# Redesigning a nanobody against a Clostridium DUF2357 domain-containing protein

Target, the DUF2357 domain-containing protein: MEIRTKKVTLDTKENRFLKFMLITIIHKIDSFIRTYTSTPWKKNEDIINKLNTMKKVINNKLKTSFLKYVVSDYRNICYL

Starting nanobody, numbered sequentially: EVQLVESGGGLVQAGGSLRLSCVASGITIDEYVMAWYRQPPGNERDWVATIFDDFTEYADSVKGRFTVSRDNAKNTLYLQMNSLEPEDTATYYCWDMVDSIWGQGTLVTVSS

Predicted starting complex, target first:
């Protein structure tokens, strides 16, 4: 019979890194869209719409999933 | 209707400080990845800082001098700018990174 932990903290190093990665992905998608739309060439609106949808889906995960219990920036973790 | 309104710009001497504000309506500012950008005269808009929750990130050129923060009760984003240099002269914009919404901008002029 395996020992089962009852500790339910969600603010772990792994979850902090995941939160950081998701925020960084939003930032990179946004930067790409802004660069793409600033060019003088004709834009593919389907690509822009899909990328905007990805930002919204990721942002929704940040605020409504288990990540809502993760509030610390992983880069600010004190090392022991 | 989503609106972002920047304020607090002005003329300041090199080495000085300014605090910019961005008041949001139509969104709850703490639910979205928010940013500050700036557009120097005759140049493109450059990224300055990003904030979400307790996550912050800064462009290398402003790191250690600028601090982004928010007041959720006032639905307001702030940019504290210290040790200002003439190169910081630009129109500063608030940006909702998720909804792709710009504010109107506030001009900061740093004189030498």
């Amino acid at each position: 019979m395996e020992i089962r932990t009852k500790k339910v903290t969600l603010d772990t190093k792994e979850n902090r890194f995941l939160k950081f990665m998701l925020i960084t992905i939003i930032h990179k998608i946004d930067s790409f869209i802004r660069t793409y739309t600033s060019t003088p060439w004709k834009k593919n609106e389907d690509i822009i719409n899909k990328l905007n949808t990805m930002k919204k889906v990721i942002n929704n995960k940040l605020k409504t999933s288990f990540l809502k219990y993760v509030v610390s920036d992983y880069r600010n973790i004190c090392y022991l | 209707e989503v609106q972002l309104v920047e304020s607090g710009g002005g003329l300041v001497q090199a080495g000085g400080s300014l605090r910019l504000s961005c008041v949001a309506s139509g969104i709850t500012i703490d639910e979205y990845v928010m940013a500050w950008y700036r557009q120097p005269p005759g140049n493109e808009r450059d990224w300055v800082a990003t904030i979400f929750d307790d996550f912050t990130e800064y462009a290398d050129s402003v790191k250690g001098r600028f601090t982004v923060s928010r007041d959720n009760a006032k639905n307001t984003l702030y940019l504290q700018m210290n040790s200002l240099e003439p190169e910081d002269t630009a129109t500063y914009y608030c940006w909702d990174m998720v909804d792709s919404i710009w504010g109107q901008g506030t001009l900061v002029t740093v004189s030498s």

All structures and binding changes here are computed predictions, not measurements.

## S100K

The nanobody's S100, in CDR3, hydrogen-bonds to the target's K55. With lysine there, the candidate is predicted to bind far worse than the start, which remains the working design. No reliable pose emerges, perhaps because the new positive charge is repelled by K55.

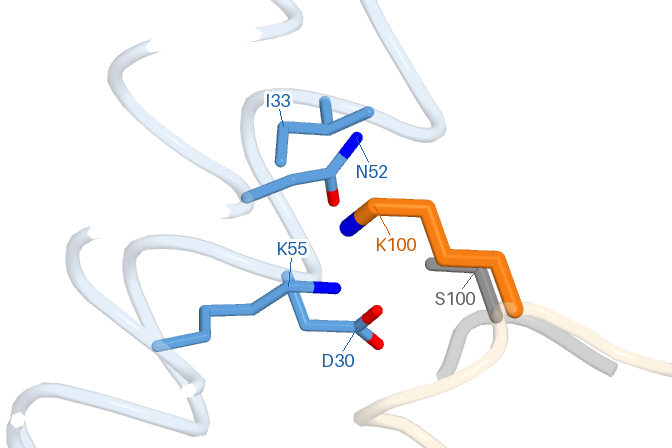
S100K on the earlier pose near target N52 and K55, with the old side chain gray, the new one orange and target residues blue. Only one of the repeated predictions is pictured each time, with dashes for its possible hydrogen bonds; only those that persist from model to model count as bonds in the text.

## T28D and S100K

This candidate pairs the same lysine with aspartate at CDR1's T28, which has no stable target contact. It ranks far worse and is dropped. The pose is again uncertain, so the added acid does not rescue the lysine.

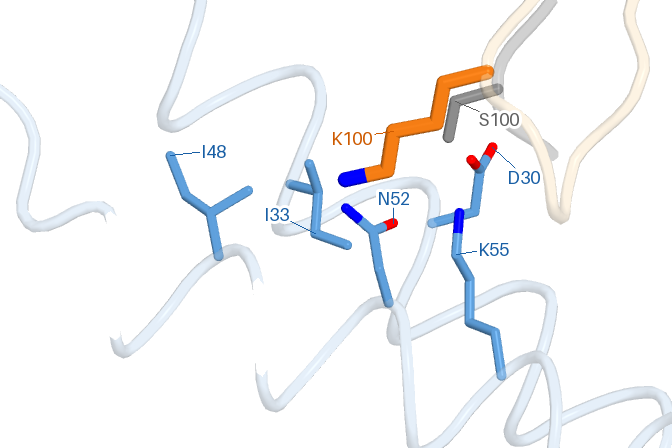
S100K on the earlier pose, near target I48, N52 and K55.

## D54E

In CDR2, D54 rests against the target's V71 and S72 and hydrogen-bonds to the S72 backbone. Lengthening it to glutamate is predicted to be tolerated, with about the same ranking, and is not adopted. E54 keeps only the V71 contact, suggesting that the bond to S72 is dispensable.

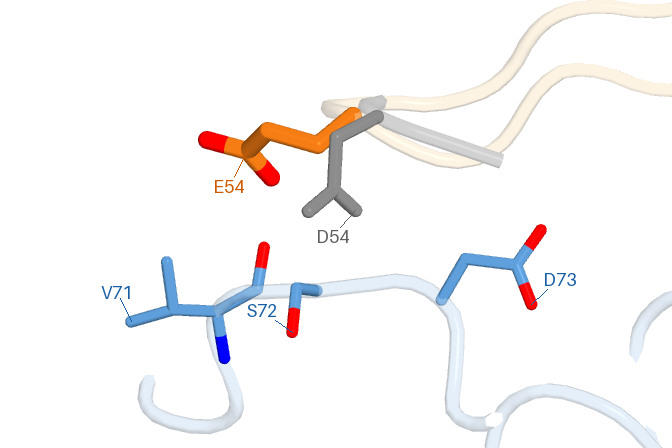
D54E beside target V71, S72 and D73.

## F52I and D54Q

CDR2's F52, which lies against the target's K19, I23 and L62, becomes isoleucine, while D54, beside target V71 and S72, becomes glutamine. The pair badly underperforms in silico and is discarded, with no dependable pose. Isoleucine may cover less of this patch than a ring does, though either replacement could be responsible.

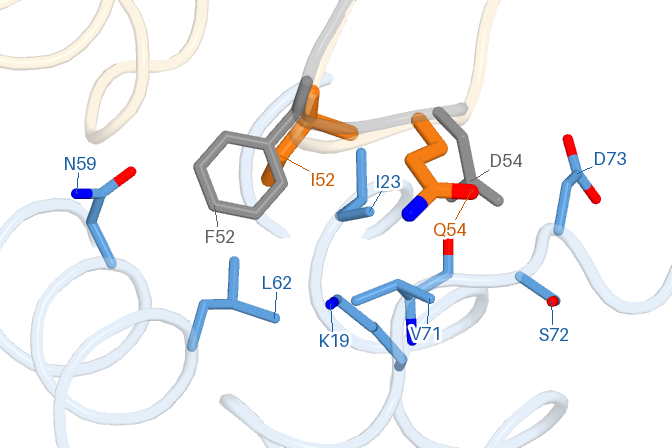
F52I and D54Q on the earlier pose, near target K19, I23, L62, V71 and S72.

## E31P

CDR1's E31 forms a salt bridge with the target's K63 and a backbone hydrogen bond to its N59. Proline here is predicted to be very damaging and is rejected. The complex cannot be placed with confidence, plausibly because proline removes the charge and constrains the backbone.

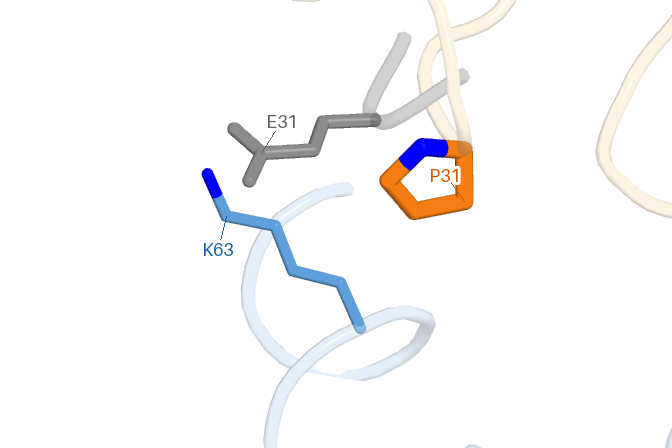
E31P on the earlier pose, beside target K63.

## T50V

T50 in CDR2 only grazes the target's H27. With the similarly sized valine, the modelled interaction gets weaker, so threonine stays. V50 packs against H27, and the nanobody's Y32 and Y37 gain hydrogen bonds, but its D54 and F55 lose contact with target V71 and D73, respectively. A polar group may suit the histidine better.

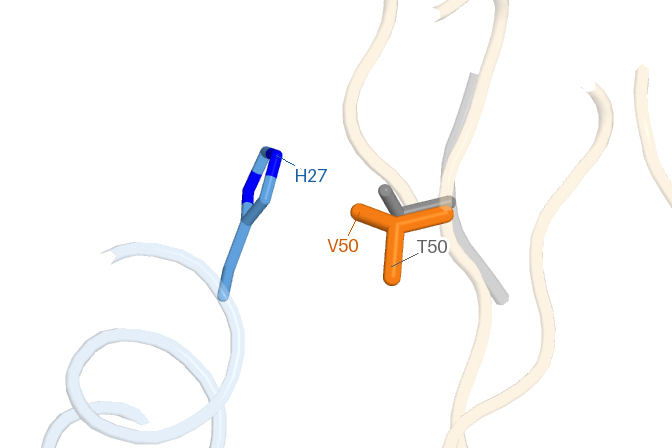
T50V beside target H27.

## D54T and V98I

Threonine replaces D54, next to the target's V71 and S72, and isoleucine replaces CDR3's V98, which touches target K56 and N59. This candidate is predicted to bind better and becomes the working design.

T54 hydrogen-bonds to the V71 backbone, while I98 keeps valine's contacts and also reaches target I26. Extra hydrophobic packing could explain the gain, but neither replacement is tested alone.

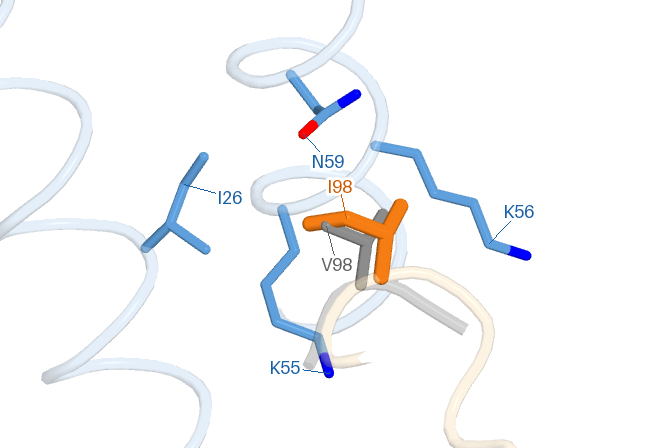
V98I among target I26, K55, K56 and N59.

## Y32S and S100G

Two lightly engaged side chains shrink: CDR1's Y32, brushing the target's N59 and K63, and S100, now just skimming its N52 and K55. The candidate ranks far worse and is set aside, without a trustworthy pose. Such faint contacts hardly explain this, though both residues might support their loops.

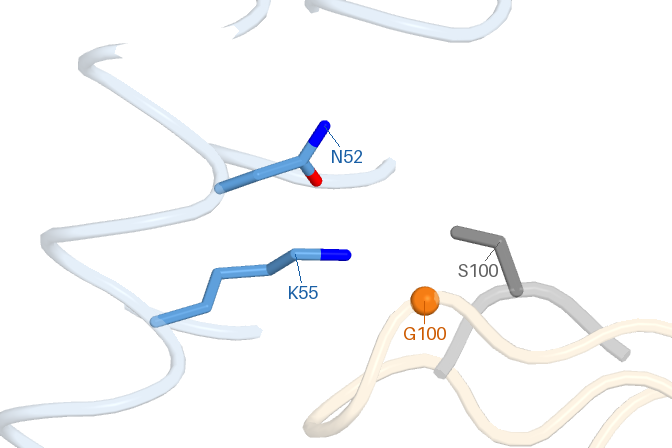
S100G near target N52 and K55.

## T50N

T50, still at the fringe of the target's H27, becomes asparagine. Predicted binding is about unchanged, and the working design keeps threonine. N50 hydrogen-bonds to H27. Taken with valine's result, this suggests that polarity is useful here, although the new bond brings no evident gain.

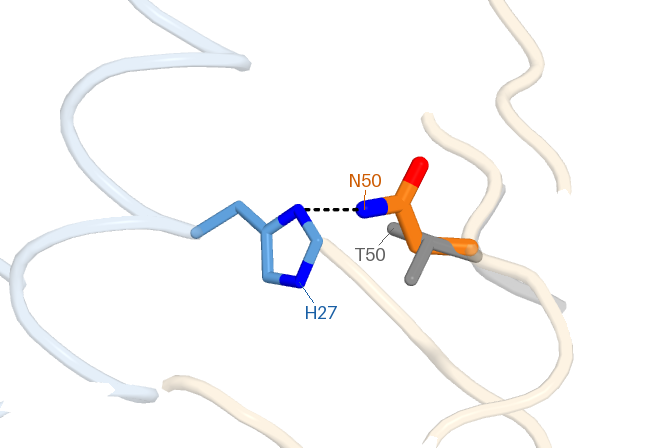
T50N beside target H27.

## Y32L and T54L

Leucine replaces both Y32, lightly touching the target's N59 and K63, and T54, bonded to its V71 backbone. The modelled interaction gets much weaker, and neither is kept. No convincing pose forms. Both positions lose a hydroxyl, but their effects cannot be separated.

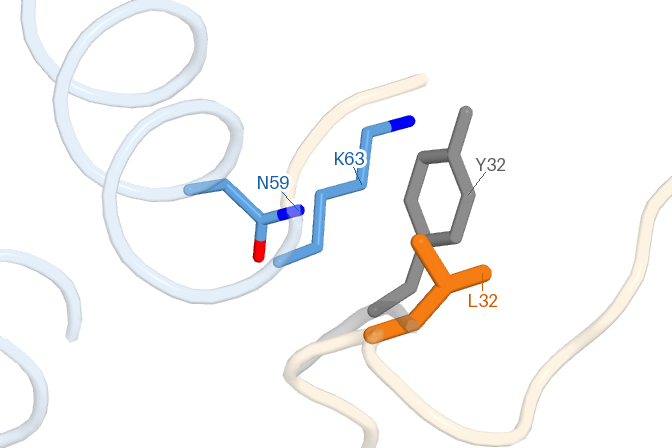
Y32L on the earlier pose, near target N59 and K63.

## E31T and D53W

E31, which contacts the target's N59 and K63, becomes threonine. CDR2's D53, salt-bridged to target K19, becomes tryptophan. The candidate is predicted to bind far worse and is abandoned, its pose unresolved. Removing two acids that face lysines is a likely cause, and tryptophan's bulk may add to it.

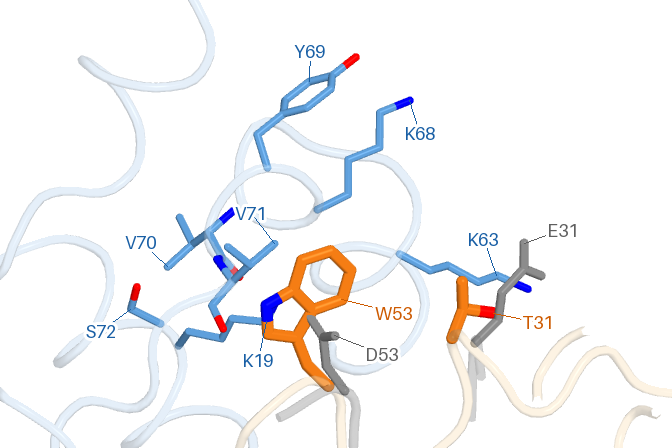
E31T and D53W on the earlier pose, near target K19, K63 and K68 to S72.

## F52Y

This replacement adds a hydroxyl to the F52 ring, which sits against the target's K19, I23 and L62. It outperforms the working design in silico and takes its place. Y52 touches the same residues, so the contacts do not explain the gain. Tyrosine may preserve the packing while better suiting the patch's polar rim.

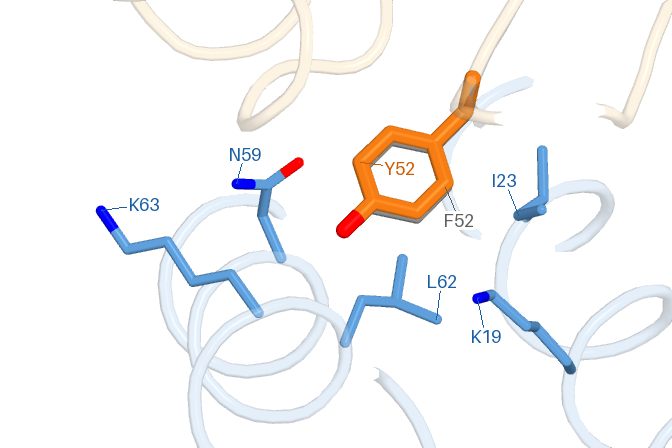
F52Y among target K19, I23, N59, L62 and K63.

## S100K in the Y52 background

In the current working design, S100 hydrogen-bonds to the target's K55, and lysine again replaces it. The candidate ranks worse and is not retained. This time a pose forms: K100 leans on target N52, the K55 bond is gone, and the nanobody's I98 loses target I26. Charge repulsion would fit every lysine candidate here.

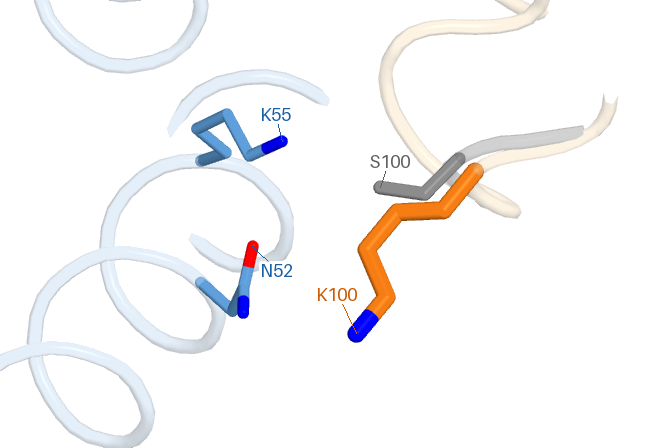
S100K near target N52 and K55.

## Y52I and F55Y

Isoleucine replaces Y52, on the target's K19, I23 and L62. Tyrosine replaces CDR2's F55, on target K19, F20, I23 and D73. Together they are predicted to be very damaging and are dropped.

The nanobody shifts, with both new residues meeting target Y74 and I52 retaining I23. Its D99 gains a salt bridge to target K56, but its V33 loses target I26 and N59, and its W47 loses H27. The original rings probably help set the orientation, though their separate roles are unclear.

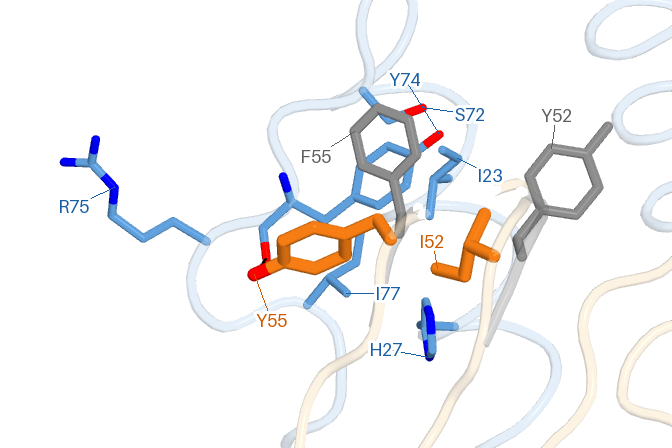
Y52I and F55Y near target I23, S72 and Y74, with the old binder laid onto the new pose.

## D99N and S100L

In CDR3, D99 has no lasting target contact and becomes asparagine, while S100, bonded to the target's K55, becomes leucine. The modelled interaction gets stronger, making this the working design.

N99 still makes no steady contact, L100 packs against target N52, and the nanobody's Y32 gains a hydrogen bond to target K63. Its Y52, M97 and I98 lose target K19, H27 and I26, respectively. Leucine may succeed by reaching N52 without lysine's charge, but N99 could also contribute.

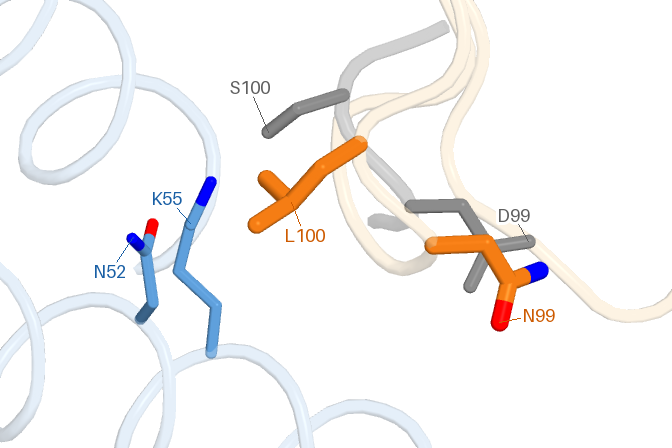
D99N and S100L near target N52 and K55.

## V33F and T54D

CDR1's V33 touches the target's I26 and makes a backbone hydrogen bond to its N59. It becomes phenylalanine, while T54, now only brushing target S72 and D73, reverts to aspartate. The candidate ranks far worse and is rejected.

D54 stays peripheral. F33 spreads across target I23, I26 and L62, but the nanobody's E31 and Y32 lose their polar bonds to target N59 and K63. The ring may push CDR1 out of place, although it is not tested alone.

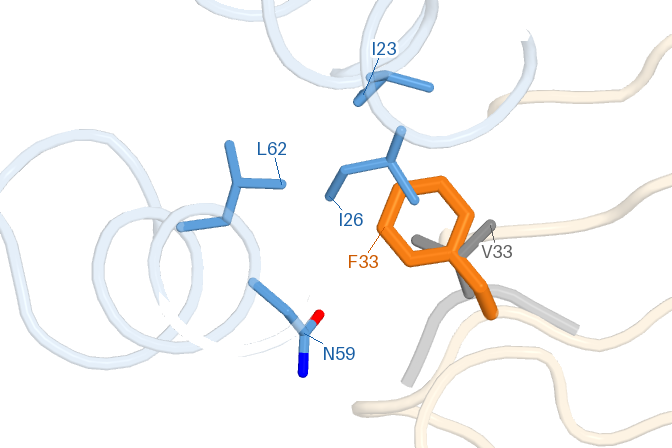
V33F among target I23, I26, N59 and L62.

## M97H

CDR3's M97 lies against the target's I26 and D30, with a backbone hydrogen bond to its K55. Histidine is predicted to bind far worse, so methionine stays. No credible pose results. A rigid, polar ring probably fits this space less well than a flexible, nonpolar chain.

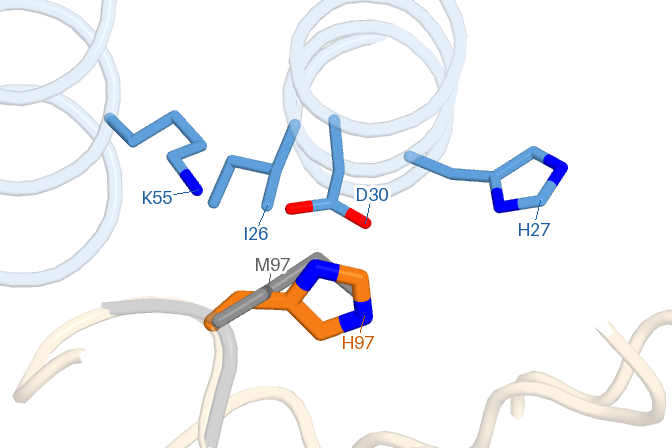
M97H on the earlier pose, near target I26, H27, D30 and K55.

## V33I

V33, in contact with the target's I26 and N59, grows by one carbon. The candidate underperforms in silico and is not kept. I33 adds a contact with target I23 but lacks the backbone bond to N59. As with phenylalanine, extra bulk seems to cost polar bonding.

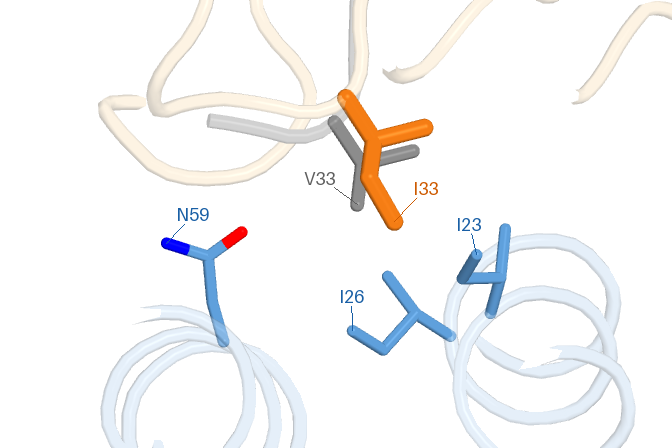
V33I near target I23, I26 and N59.

## What this target wants from a binder

The best design carries F52Y, D54T, V98I, D99N and S100L. It ranks far better than the start and has a confidently predicted interface.

Its sequence: EVQLVESGGGLVQAGGSLRLSCVASGITIDEYVMAWYRQPPGNERDWVATIYDTFTEYADSVKGRFTVSRDNAKNTLYLQMNSLEPEDTATYYCWDMINLIWGQGTLVTVSS

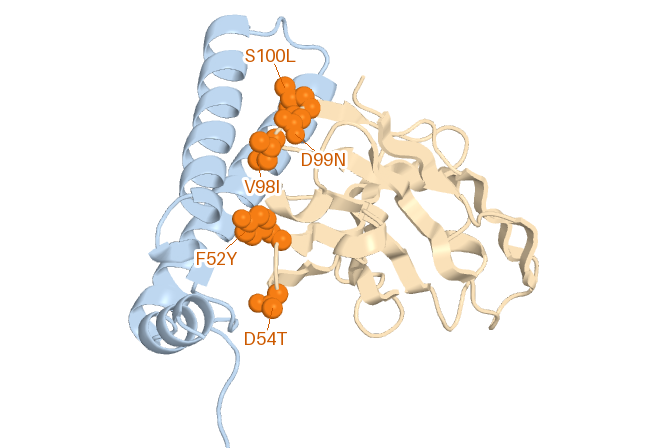
The final complex, with the target pale blue, the binder pale orange and side chains that differ from the start as orange spheres.

The predictions favor covering the target's helical hydrophobic surface with well-fitted side chains. That means aromatic rings at nanobody positions 52 and 55 over target F20, I23 and L62, with tyrosine preferred at 52. Against target I26, they favor a compact valine at 33 and a flexible methionine at 97. Isoleucine at 98 and leucine at 100 meet the target's N52 to N59 stretch, though each arrives with a partner replacement.

Around this core, the modelled interface favors polar partners: the nanobody's E31 and Y32 for target K63, D53 for K19, and a small polar residue at 50 for H27. The nanobody's Y37, W47 and W95, never varied, contact target R34, H27 and D30.

The predictions argue against lysine at 100, proline at 31, histidine at 97, valine at 50 and extra bulk at 33. Paired replacements also suggest caution about removing the rings at 32 and 52 or the acids that face target lysines.